# Antibody Fv designs against a Gorganvirus phage protein

The target was a phage protein from Gorganvirus, possibly a single domain of it.

Target sequence: MLIDLNDYESVLLKDATEAELEEAKVYLKTKIDIIRLQLEIDGKENIKWYSDAQYARIKTSEQLMFVDNRLKEIRRAHNEECSKRKKVKDYLIAHLKSIITEDEFNKLLDEANK

Starting Fv, numbered sequentially along each chain: VH: EVQLQQSGAELVKPGASVKLSCTASGFSFLVYNMHWVKQRPEQGLEWIGRIDAAIGLIKYDPKFQGKATITADTSSNTAYLQLSSLTSEDTAVYYCARLRADAYWGQGTTLTVSS VL: DIVLTQSQKFMSTSVGDRVSVTCKASQNVSSYLAWYQQKPGQSPKALIYSASTRASGVPDRFTGSGSGTDFTLTISNVQSEDLAEYFCQQYYGYTFTFGGGTKLEIK

Computed backbone of the complex, before any changes:
């Protein structure tokens, strides 16, 4: 689902998935480039249009910043969850090794790797 | 002050085409998407589609694909809705709207399709 | 398409009463829901966006609530000028859709 960032502002980003945010990022970068090109080619002839186009470029850059920040938050939360899972796994392995013999542990490990 | 000024009422024959216009003041189509909405007494409000005029990206409700064509001219800050192959089902009031936070609607254009 | 159902087509009330207009979405739209007021012979006017945020200039007696699939517009202390049709609209999906509308009559 493509999020339309020109309608209903930053609320549209709250529930966006990582995949949707990556697509939005490509869209916003492309839009910035198109506006920049338009400003270089024909911006001088209409002062009102030129001013509006500069504002549109700045606003699109702000939207890109929101998308990038949201992506960073998602990635940070994922990394924290992975770290928590590793800690739990390491604790459980250490506890198991304290209960069973090394031979028993290696036998279980061999079975799991099959 | 934000205003959306739409073109005047239209009376057209079945099978013809019509092009409705909507000129914005107080904001730019480069910044905000422009939407078109159809209203009939029995059918309520129907979203036709929207345009991001900065990049020419247009989205339609599937019901209006092939019926409606949305365009814009950013230098005149004007959006257009063209309706083709008109039938009595196209008789309605058509609104342009900026559907951002504090939404703004045009005054509406009445289209009558009659023999 | 995300279908918005306003199960009450007509509602009747008196000045000073409290009424609630409901809107049910066919799928989760998070908080991406707006409410509009349309008085007879006029264009729609924004009331609520983001499910619960009042648009500029809208009186405090209009309150939006809900998230996900179930949304409510509450009008407290109904006034005679609140005679209108009320529409919900979702902007979660790629295509926008409107509810069928609820006509509020004042006795």
């Amino acid at each position: 689902m493509l999020i339309d960032l020109n309608d209903y502002e930053s609320v549209l980003l709250k529930d966006a998935t990582e995949a949707e945010l990556e697509e939005a990022k490509v869209y916003l970068k492309t839009k910035i480039d198109i506006i920049r090109l338009q400003l270089e080619i024909d911006g001088k002839e209409n002062i009102k249009w030129y001013s509006d186009a500069q504002y549109a470029r700045i606003k699109t850059s702000e939207q890109l910043m929101f998308v990038d920040n949201r992506l960073k938050e998602i990635r940070r939360a994922h990394n924290e969850e992975c770290s928590k899972r590793k800690k739990v796994k390491d604790y459980l392995i250490a506890h198991l090794k304290s209960i069973i013999t090394e031979d028993e542990f290696n036998k279980l490990l061999d079975e799991a790797n099959k | 002050e934000v205003q959306l000024q739409q073109s005047g009422a239209e009376l057209v024959k079945p099978g013809a085409s019509v092009k409705l216009s909507c000129t914005a003041s107080g904001f730019s189509f480069l910044v905000y998407n422009m939407h078109w909405v159809k209203q009939r007494p029995e059918q309520g409000l129907e979203w036709i589609g929207r345009i991001d005029a900065a990049i020419g990206l247009i989205k339609y409700d599937p019901k209006f694909q092939g019926k409606a064509t949305i365009t814009a001219d950013t230098s005149s800050n004007t959006a257009y809705l063209q309706l083709s192959s008109l039938t009595s089902e196209d008789t309605a009031v058509y609104y342009c709207a900026r559907l951002r936070a504090d939404a703004y609607w045009g005054q509406g254009t009445t289209l009558t399709v009659s023999s | 398409d995300i279908v918005l159902t306003q199960s009450q087509k007509f509602m009747s009330t008196s000045v000073g009463d409290r009424v609630s207009v409901t809107c049910k979405a066919s799928q989760n739209v998070s908080s991406y829901l707006a409410w509009y007021q349309q008085k007879p012979g006029q264009s729609p006017k924004a009331l609520i966006y983001s499910a619960s945020t009042r648009a500029s200039g809208v009186p405090d007696r209009f309150t939006g609530s809900g998230s996900g699939t179930d949304f409510t517009l509450t009008i407290s202390n109904v006034q005679s000028e609140d005679l209108a049709e009320y529409f919900c609209q979702q902007y979660y999906g790629y295509t926008f859709t409107f509810g069928g509308g609820t006509k509020l009559e004042i006795k």

All structures and binding outcomes here were predicted by computer, and none was measured.

## Heavy-chain I55D; light-chain Q89M, Y91F

Heavy-chain I55 lay against target Y27, K31 and I34. Light-chain Y91 touched target L12, while Q89 had no steady contact. Predicted binding was greatly reduced, with no reliable pose. Putting a charge against a largely nonpolar patch may have been costly.

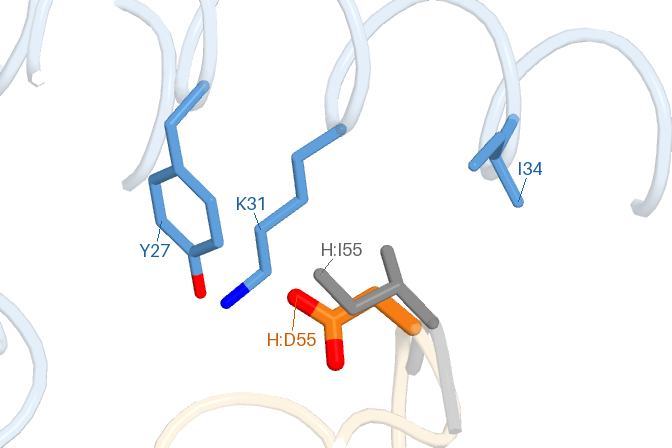
Heavy-chain I55D overlaid on the parent pose near target Y27, K31 and I34, with the old side chain gray, the new orange and target residues blue. Dashes in these pictures mark polar contacts in a single prediction; the description keeps to bonds found in a majority of the models.

## Heavy-chain N33I, R100P; light-chain S30D

Heavy-chain N33 touched target N6 and D7, and R100 met target E9 and hydrogen-bonded to the N6 backbone. Light-chain S30 grazed target D15. The design underperformed in silico. Its pose was uncertain, though proline could have distorted CDR-H3.

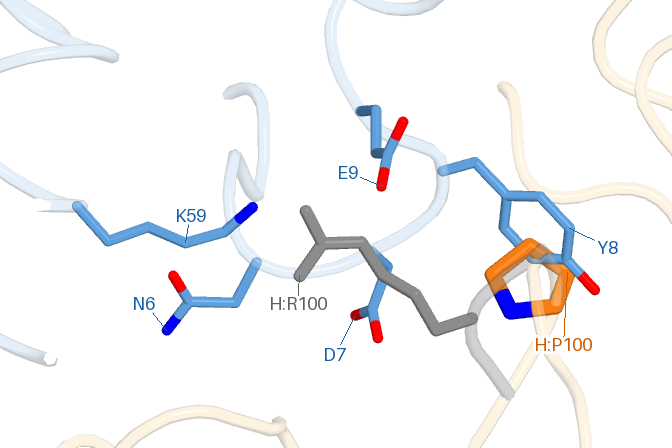
Heavy-chain R100P overlaid on the parent pose near target N6, D7 and E9.

## Heavy-chain L30F, R100Q; light-chain Y91L

Heavy-chain L30 rested on target W49, D52 and A53, and R100 on target N6 and E9. Light-chain Y91 met target L12. Predicted binding was essentially unchanged, so the parent sequence stayed. In a shifted pose, F30 gained target I35, Q38 and A56 but left D52, Q100 moved to target D4, and L91 lost contact. Gains and losses may have balanced.

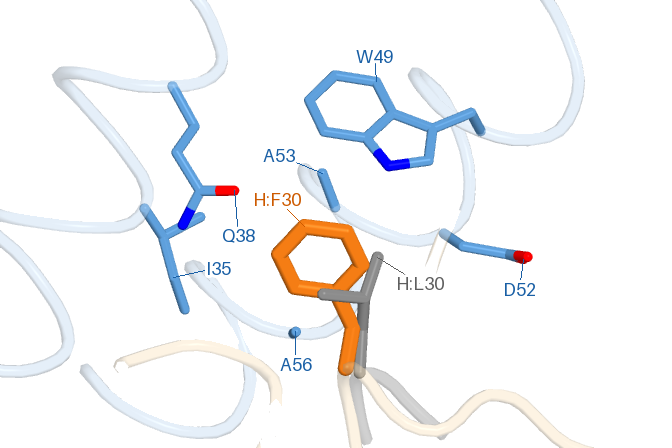
Heavy-chain L30F among target I35, Q38, W49, A53 and A56.

## Heavy-chain L30I, D52L, L99A

Heavy-chain D52 formed a salt bridge with target K31 and a hydrogen bond to target Y27. L30 sat beside target W49, and L99 had no lasting contact. Computed binding went down sharply, leaving no dependable pose. Leucine could supply neither of the aspartate's bonds, a plausible cause.

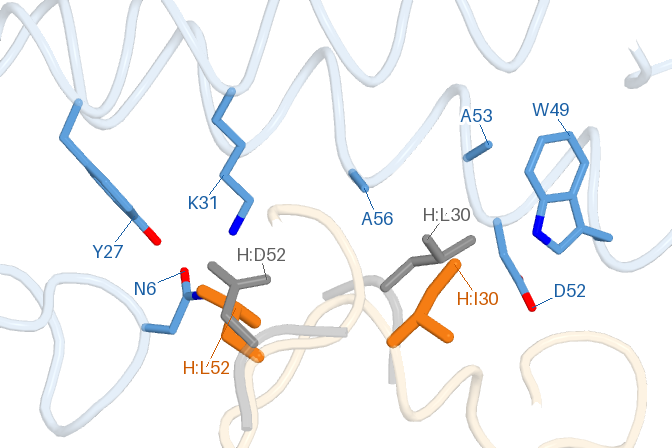
Heavy-chain L30I and D52L overlaid on the parent pose near target Y27, K31 and W49.

## Heavy-chain L99I, R100Y; light-chain Y32D

Heavy-chain L99 made no steady contact, and R100 engaged target N6 and E9. Light-chain Y32 lay on target V11 and L12 and hydrogen-bonded to their backbone and that of K14. The design was inferior by the score. Without a trustworthy pose, the cause remained unclear.

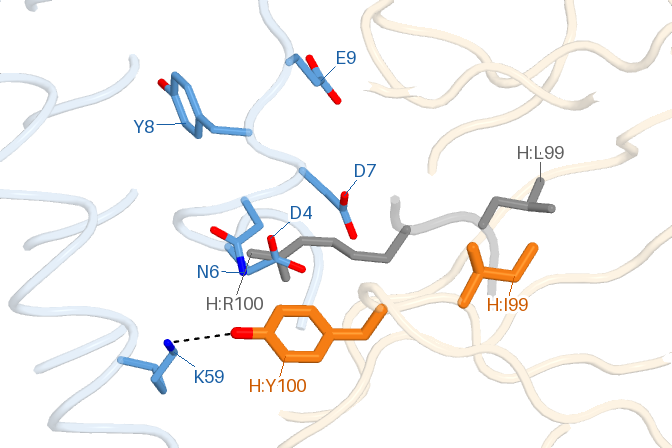
Heavy-chain R100Y and L99I near target N6, D7 and E9.

## Heavy-chain S28D; light-chain Y32D

Heavy-chain S28 touched target D52, and light-chain Y32 held the target backbone around L12. Predicted binding was much weaker, and no credible pose emerged. Both new aspartates may have been repelled by nearby target acids, D52 and D15.

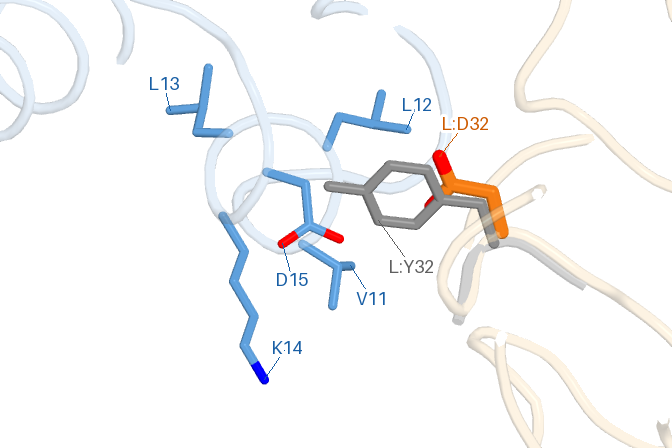
Light-chain Y32D overlaid on the parent pose beside target V11, L12, K14 and D15.

## Heavy-chain L30P, N33Y, D52N

L30 contacted target W49, D52 and A53, and N33 met target N6 and D7. Heavy-chain D52 bonded to target Y27 and K31. The design underperformed badly in silico and had no reliable pose. Neutral asparagine could not keep the salt bridge, though proline or the bulky tyrosine might also have hurt.

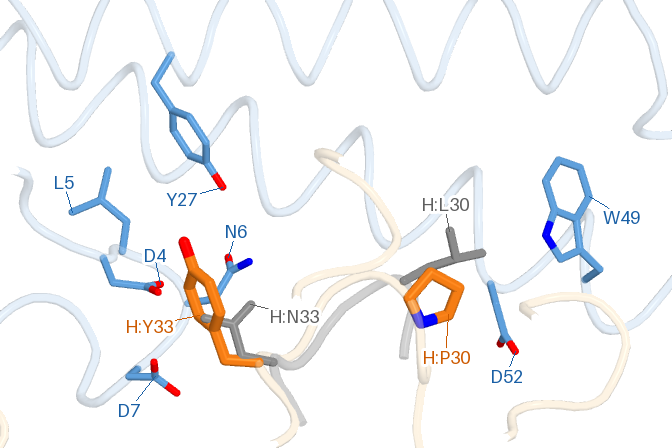
Heavy-chain N33Y and L30P overlaid on the parent pose near target N6, D7 and W49.

## Heavy-chain S28R, V31I; light-chain Y32S

Heavy-chain S28 bordered target D52, and V31 touched target Y55 and A56. Light-chain Y32 bonded to the target backbone around L12. Computed binding stayed about level, and the swaps were dropped. The pose shifted: R28 formed a salt bridge with target D52 and touched Y55, I31 kept valine's partners, and S32 lost contact. The new ion pair perhaps offset the missing tyrosine.

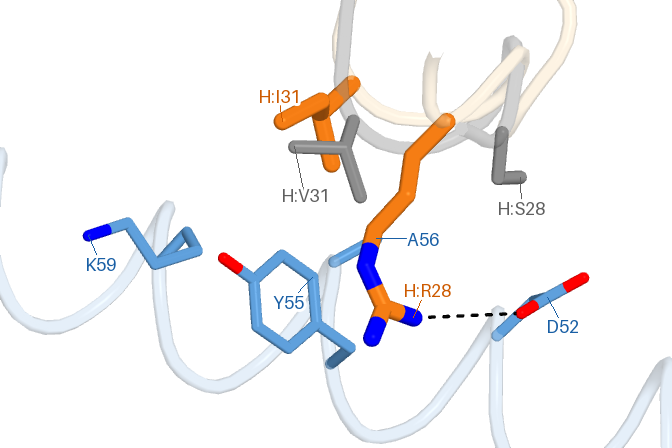
Heavy-chain V31I and S28R beside target D52, Y55 and A56.

## Light-chain Y94V, T95V

Neither CDR-L3 residue touched the target consistently. The design matched the parent sequence in silico and was set aside. The valines also made no steady contact, probably explaining the indifference. Elsewhere, heavy-chain L30 gained a backbone hydrogen bond to target K31, while R100 stopped packing against target N6.

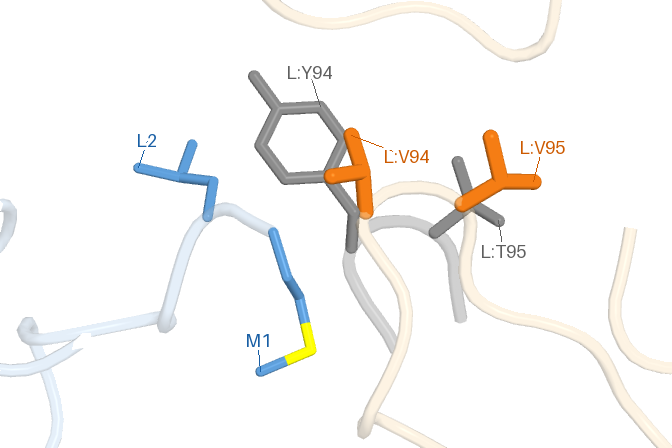
Light-chain Y94V and T95V with target M1 and L2.

## Heavy-chain V31L, N33H; light-chain Y94E

Heavy-chain V31 lay on target Y55 and A56, and N33 on target N6 and D7. Light-chain Y94 had no steady partner. Predicted binding was improved, and this design became the parent sequence.

In a shifted pose, L31 additionally reached target K59, and H33 hydrogen-bonded to target Y27. Heavy-chain L30 gained target A56 and a backbone bond to K31, while S28 left target D52. Light-chain E94 made no steady contact. Leucine's reach and histidine's polar ring plausibly helped, but neither was tested alone.

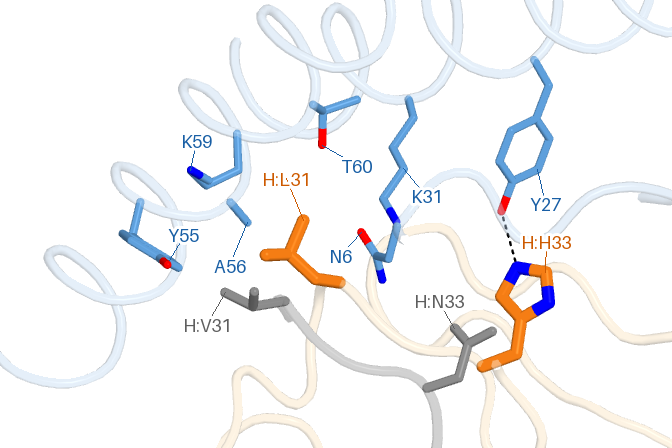
Heavy-chain V31L and N33H near target Y27, Y55, A56 and K59.

## Light-chain S30Y, Y92G

S30 only brushed target D15, and Y92 only brushed target E20. Predicted binding was about the same, so neither swap was kept. Y30 settled against target D15 and G92 made no contact, apparently an even trade at the interface's edge.

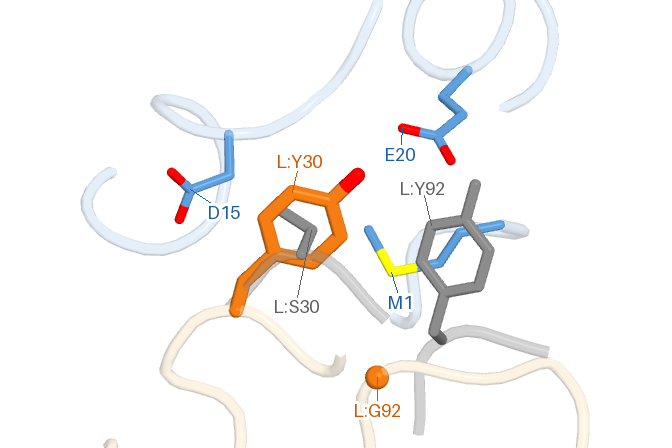
Light-chain S30Y and Y92G near target D15 and E20.

## Heavy-chain L31Q, R50E, I55Q

L31 covered target Y55, A56 and K59, and I55 covered target Y27, K31 and I34. R50 had no steady contact. Computed binding went down steeply, with no convincing pose. Polar amides probably suited both patches poorly, although the charge reversal at heavy-chain position 50 could have contributed.

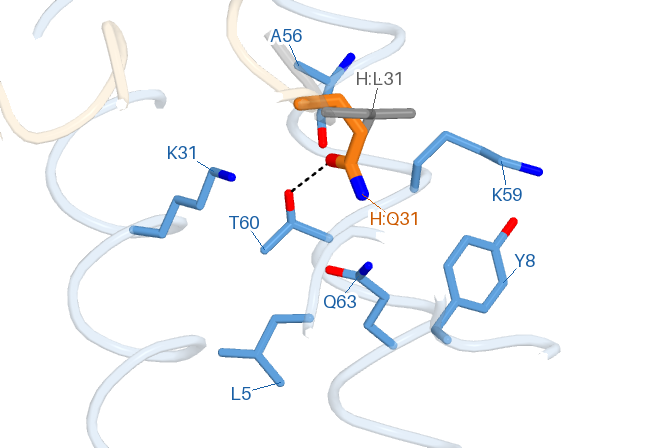
Heavy-chain L31Q near target A56, K59 and T60.

## Heavy-chain S28T, L57D

S28 now touched target Y55, and L57 leaned on target Y27. The design outperformed the parent sequence in silico and replaced it. T28 kept its contact, whereas D57 only skimmed target Y27. Heavy-chain D52 gained packing against target K31, and heavy-chain Y32 left target N6. Extra negative charge near that lysine may have helped, but the contacts offered no clear explanation.

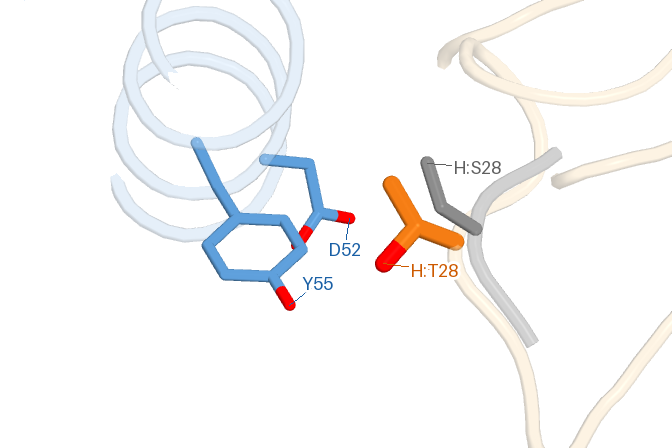
Heavy-chain S28T beside target D52 and Y55.

## Heavy-chain F29L, L30I; light-chain S30G

Heavy-chain L30 touched target D52, A53 and A56, with a backbone bond to K31. Heavy-chain F29 and light-chain S30 lacked steady contacts. Predicted binding was stronger, and all three swaps entered the parent sequence.

I30 kept leucine's contacts and added target I35 and W49. L29 still had no partner, and light-chain G30 grazed target D15. Heavy-chain L31 gained a backbone bond to target K31, A54 packed against that lysine, and T28 moved from target Y55 to D52. Isoleucine's branched shape seemed to suit this hydrophobic patch. It had also appeared in the much weaker D52L design, so any benefit likely depended on context.

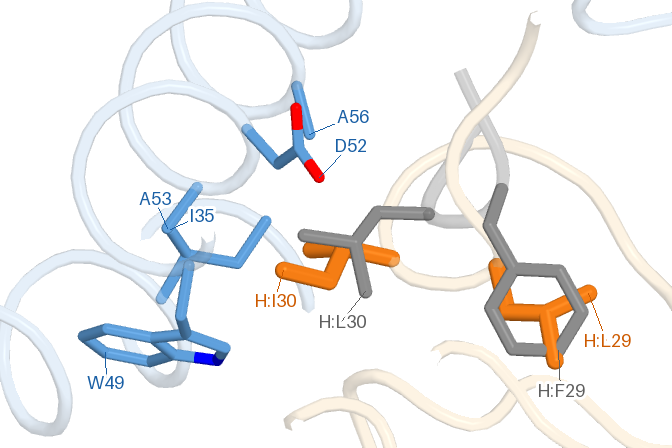
Heavy-chain L30I and F29L near target I35, W49, A53 and A56.

## Heavy-chain I30Q; light-chain Y32F, Y92V

Heavy-chain I30 sat among target I35, W49, D52, A53 and A56. Light-chain Y32 touched target L12 and bonded to its backbone, while Y92 now met target L2 and hydrogen-bonded to E20. The design was far inferior by the score.

Q30 retained only target A53 and the K31 backbone bond. F32 lost contact, V92 scarcely reached target L2, and light-chain S31 lost its backbone bond to target D15. Heavy-chain D57 gained packing against target Y27. Losing hydrophobic contact and both tyrosine hydroxyls together was probably too much.

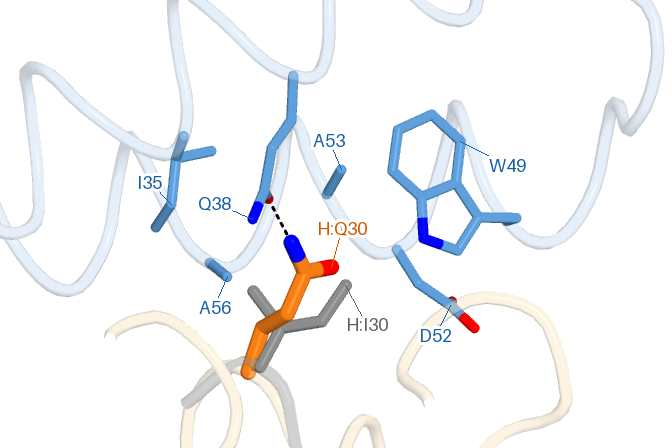
Heavy-chain I30Q among target I35, W49, A53 and A56.

## Heavy-chain I55K; light-chain S31A, Y91W

Heavy-chain I55 contacted target Y27, K31 and I34. Light-chain S31 hydrogen-bonded to target D15, and Y91 touched target L12. Predicted binding was markedly reduced.

K55 kept the same neighbors, placing a positive charge beside target K31. The pose shifted, and A31 and W91 lost contact. Light-chain Y32 and Y92 stopped packing against target L12 and E20, as did heavy-chain L31 against target Y55. Charge repulsion and lost light-chain contacts may both have mattered.

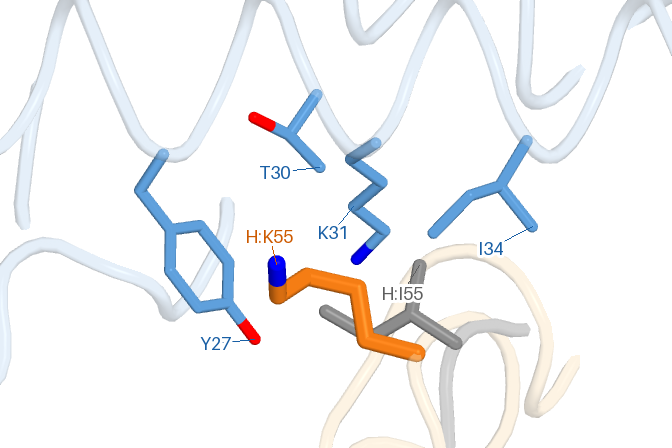
Heavy-chain I55K beside target Y27, K31 and I34.

## The best design and the target's preferences

The best design carried heavy-chain S28T, F29L, L30I, V31L, N33H and L57D, with light-chain S30G and Y94E. It far outperformed the starting Fv in silico, although confidence in its modelled interface was moderate.

Final sequence: VH: EVQLQQSGAELVKPGASVKLSCTASGFTLILYHMHWVKQRPEQGLEWIGRIDAAIGDIKYDPKFQGKATITADTSSNTAYLQLSSLTSEDTAVYYCARLRADAYWGQGTTLTVSS VL: DIVLTQSQKFMSTSVGDRVSVTCKASQNVGSYLAWYQQKPGQSPKALIYSASTRASGVPDRFTGSGSGTDFTLTISNVQSEDLAEYFCQQYYGETFTFGGGTKLEIK

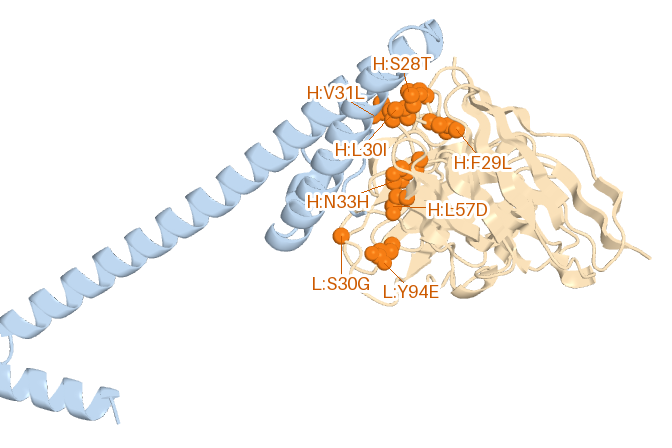
The final complex, with the target pale blue, the binder pale orange and side chains differing from the start as orange spheres.

The predictions favored hydrophobic heavy-chain residues against the target's helices: I30 at target I35, W49, A53 and A56; L31 at target Y55, A56 and K59; and I55 at target Y27, K31 and I34. They also favored an acidic heavy-chain D52 opposite target K31, with H33 joining it in hydrogen bonding to target Y27. Heavy-chain A54 and T74 added hydrogen bonds to target Q38 and W49.

On the light chain, the favored design used a small hydroxyl side chain, S31, at target D15, tyrosines Y32 and Y91 at target L12, and Y92 at target L2 and E20. Each tyrosine had been replaced in some design without a net predicted loss, so none appeared indispensable.

Because swaps came in groups, the warnings were inferences. The predictions argued against polar or charged residues at heavy-chain positions 30, 31 and 55, removing the charge from heavy-chain D52, proline at heavy-chain positions 30 or 100, and aspartate at light-chain position 32.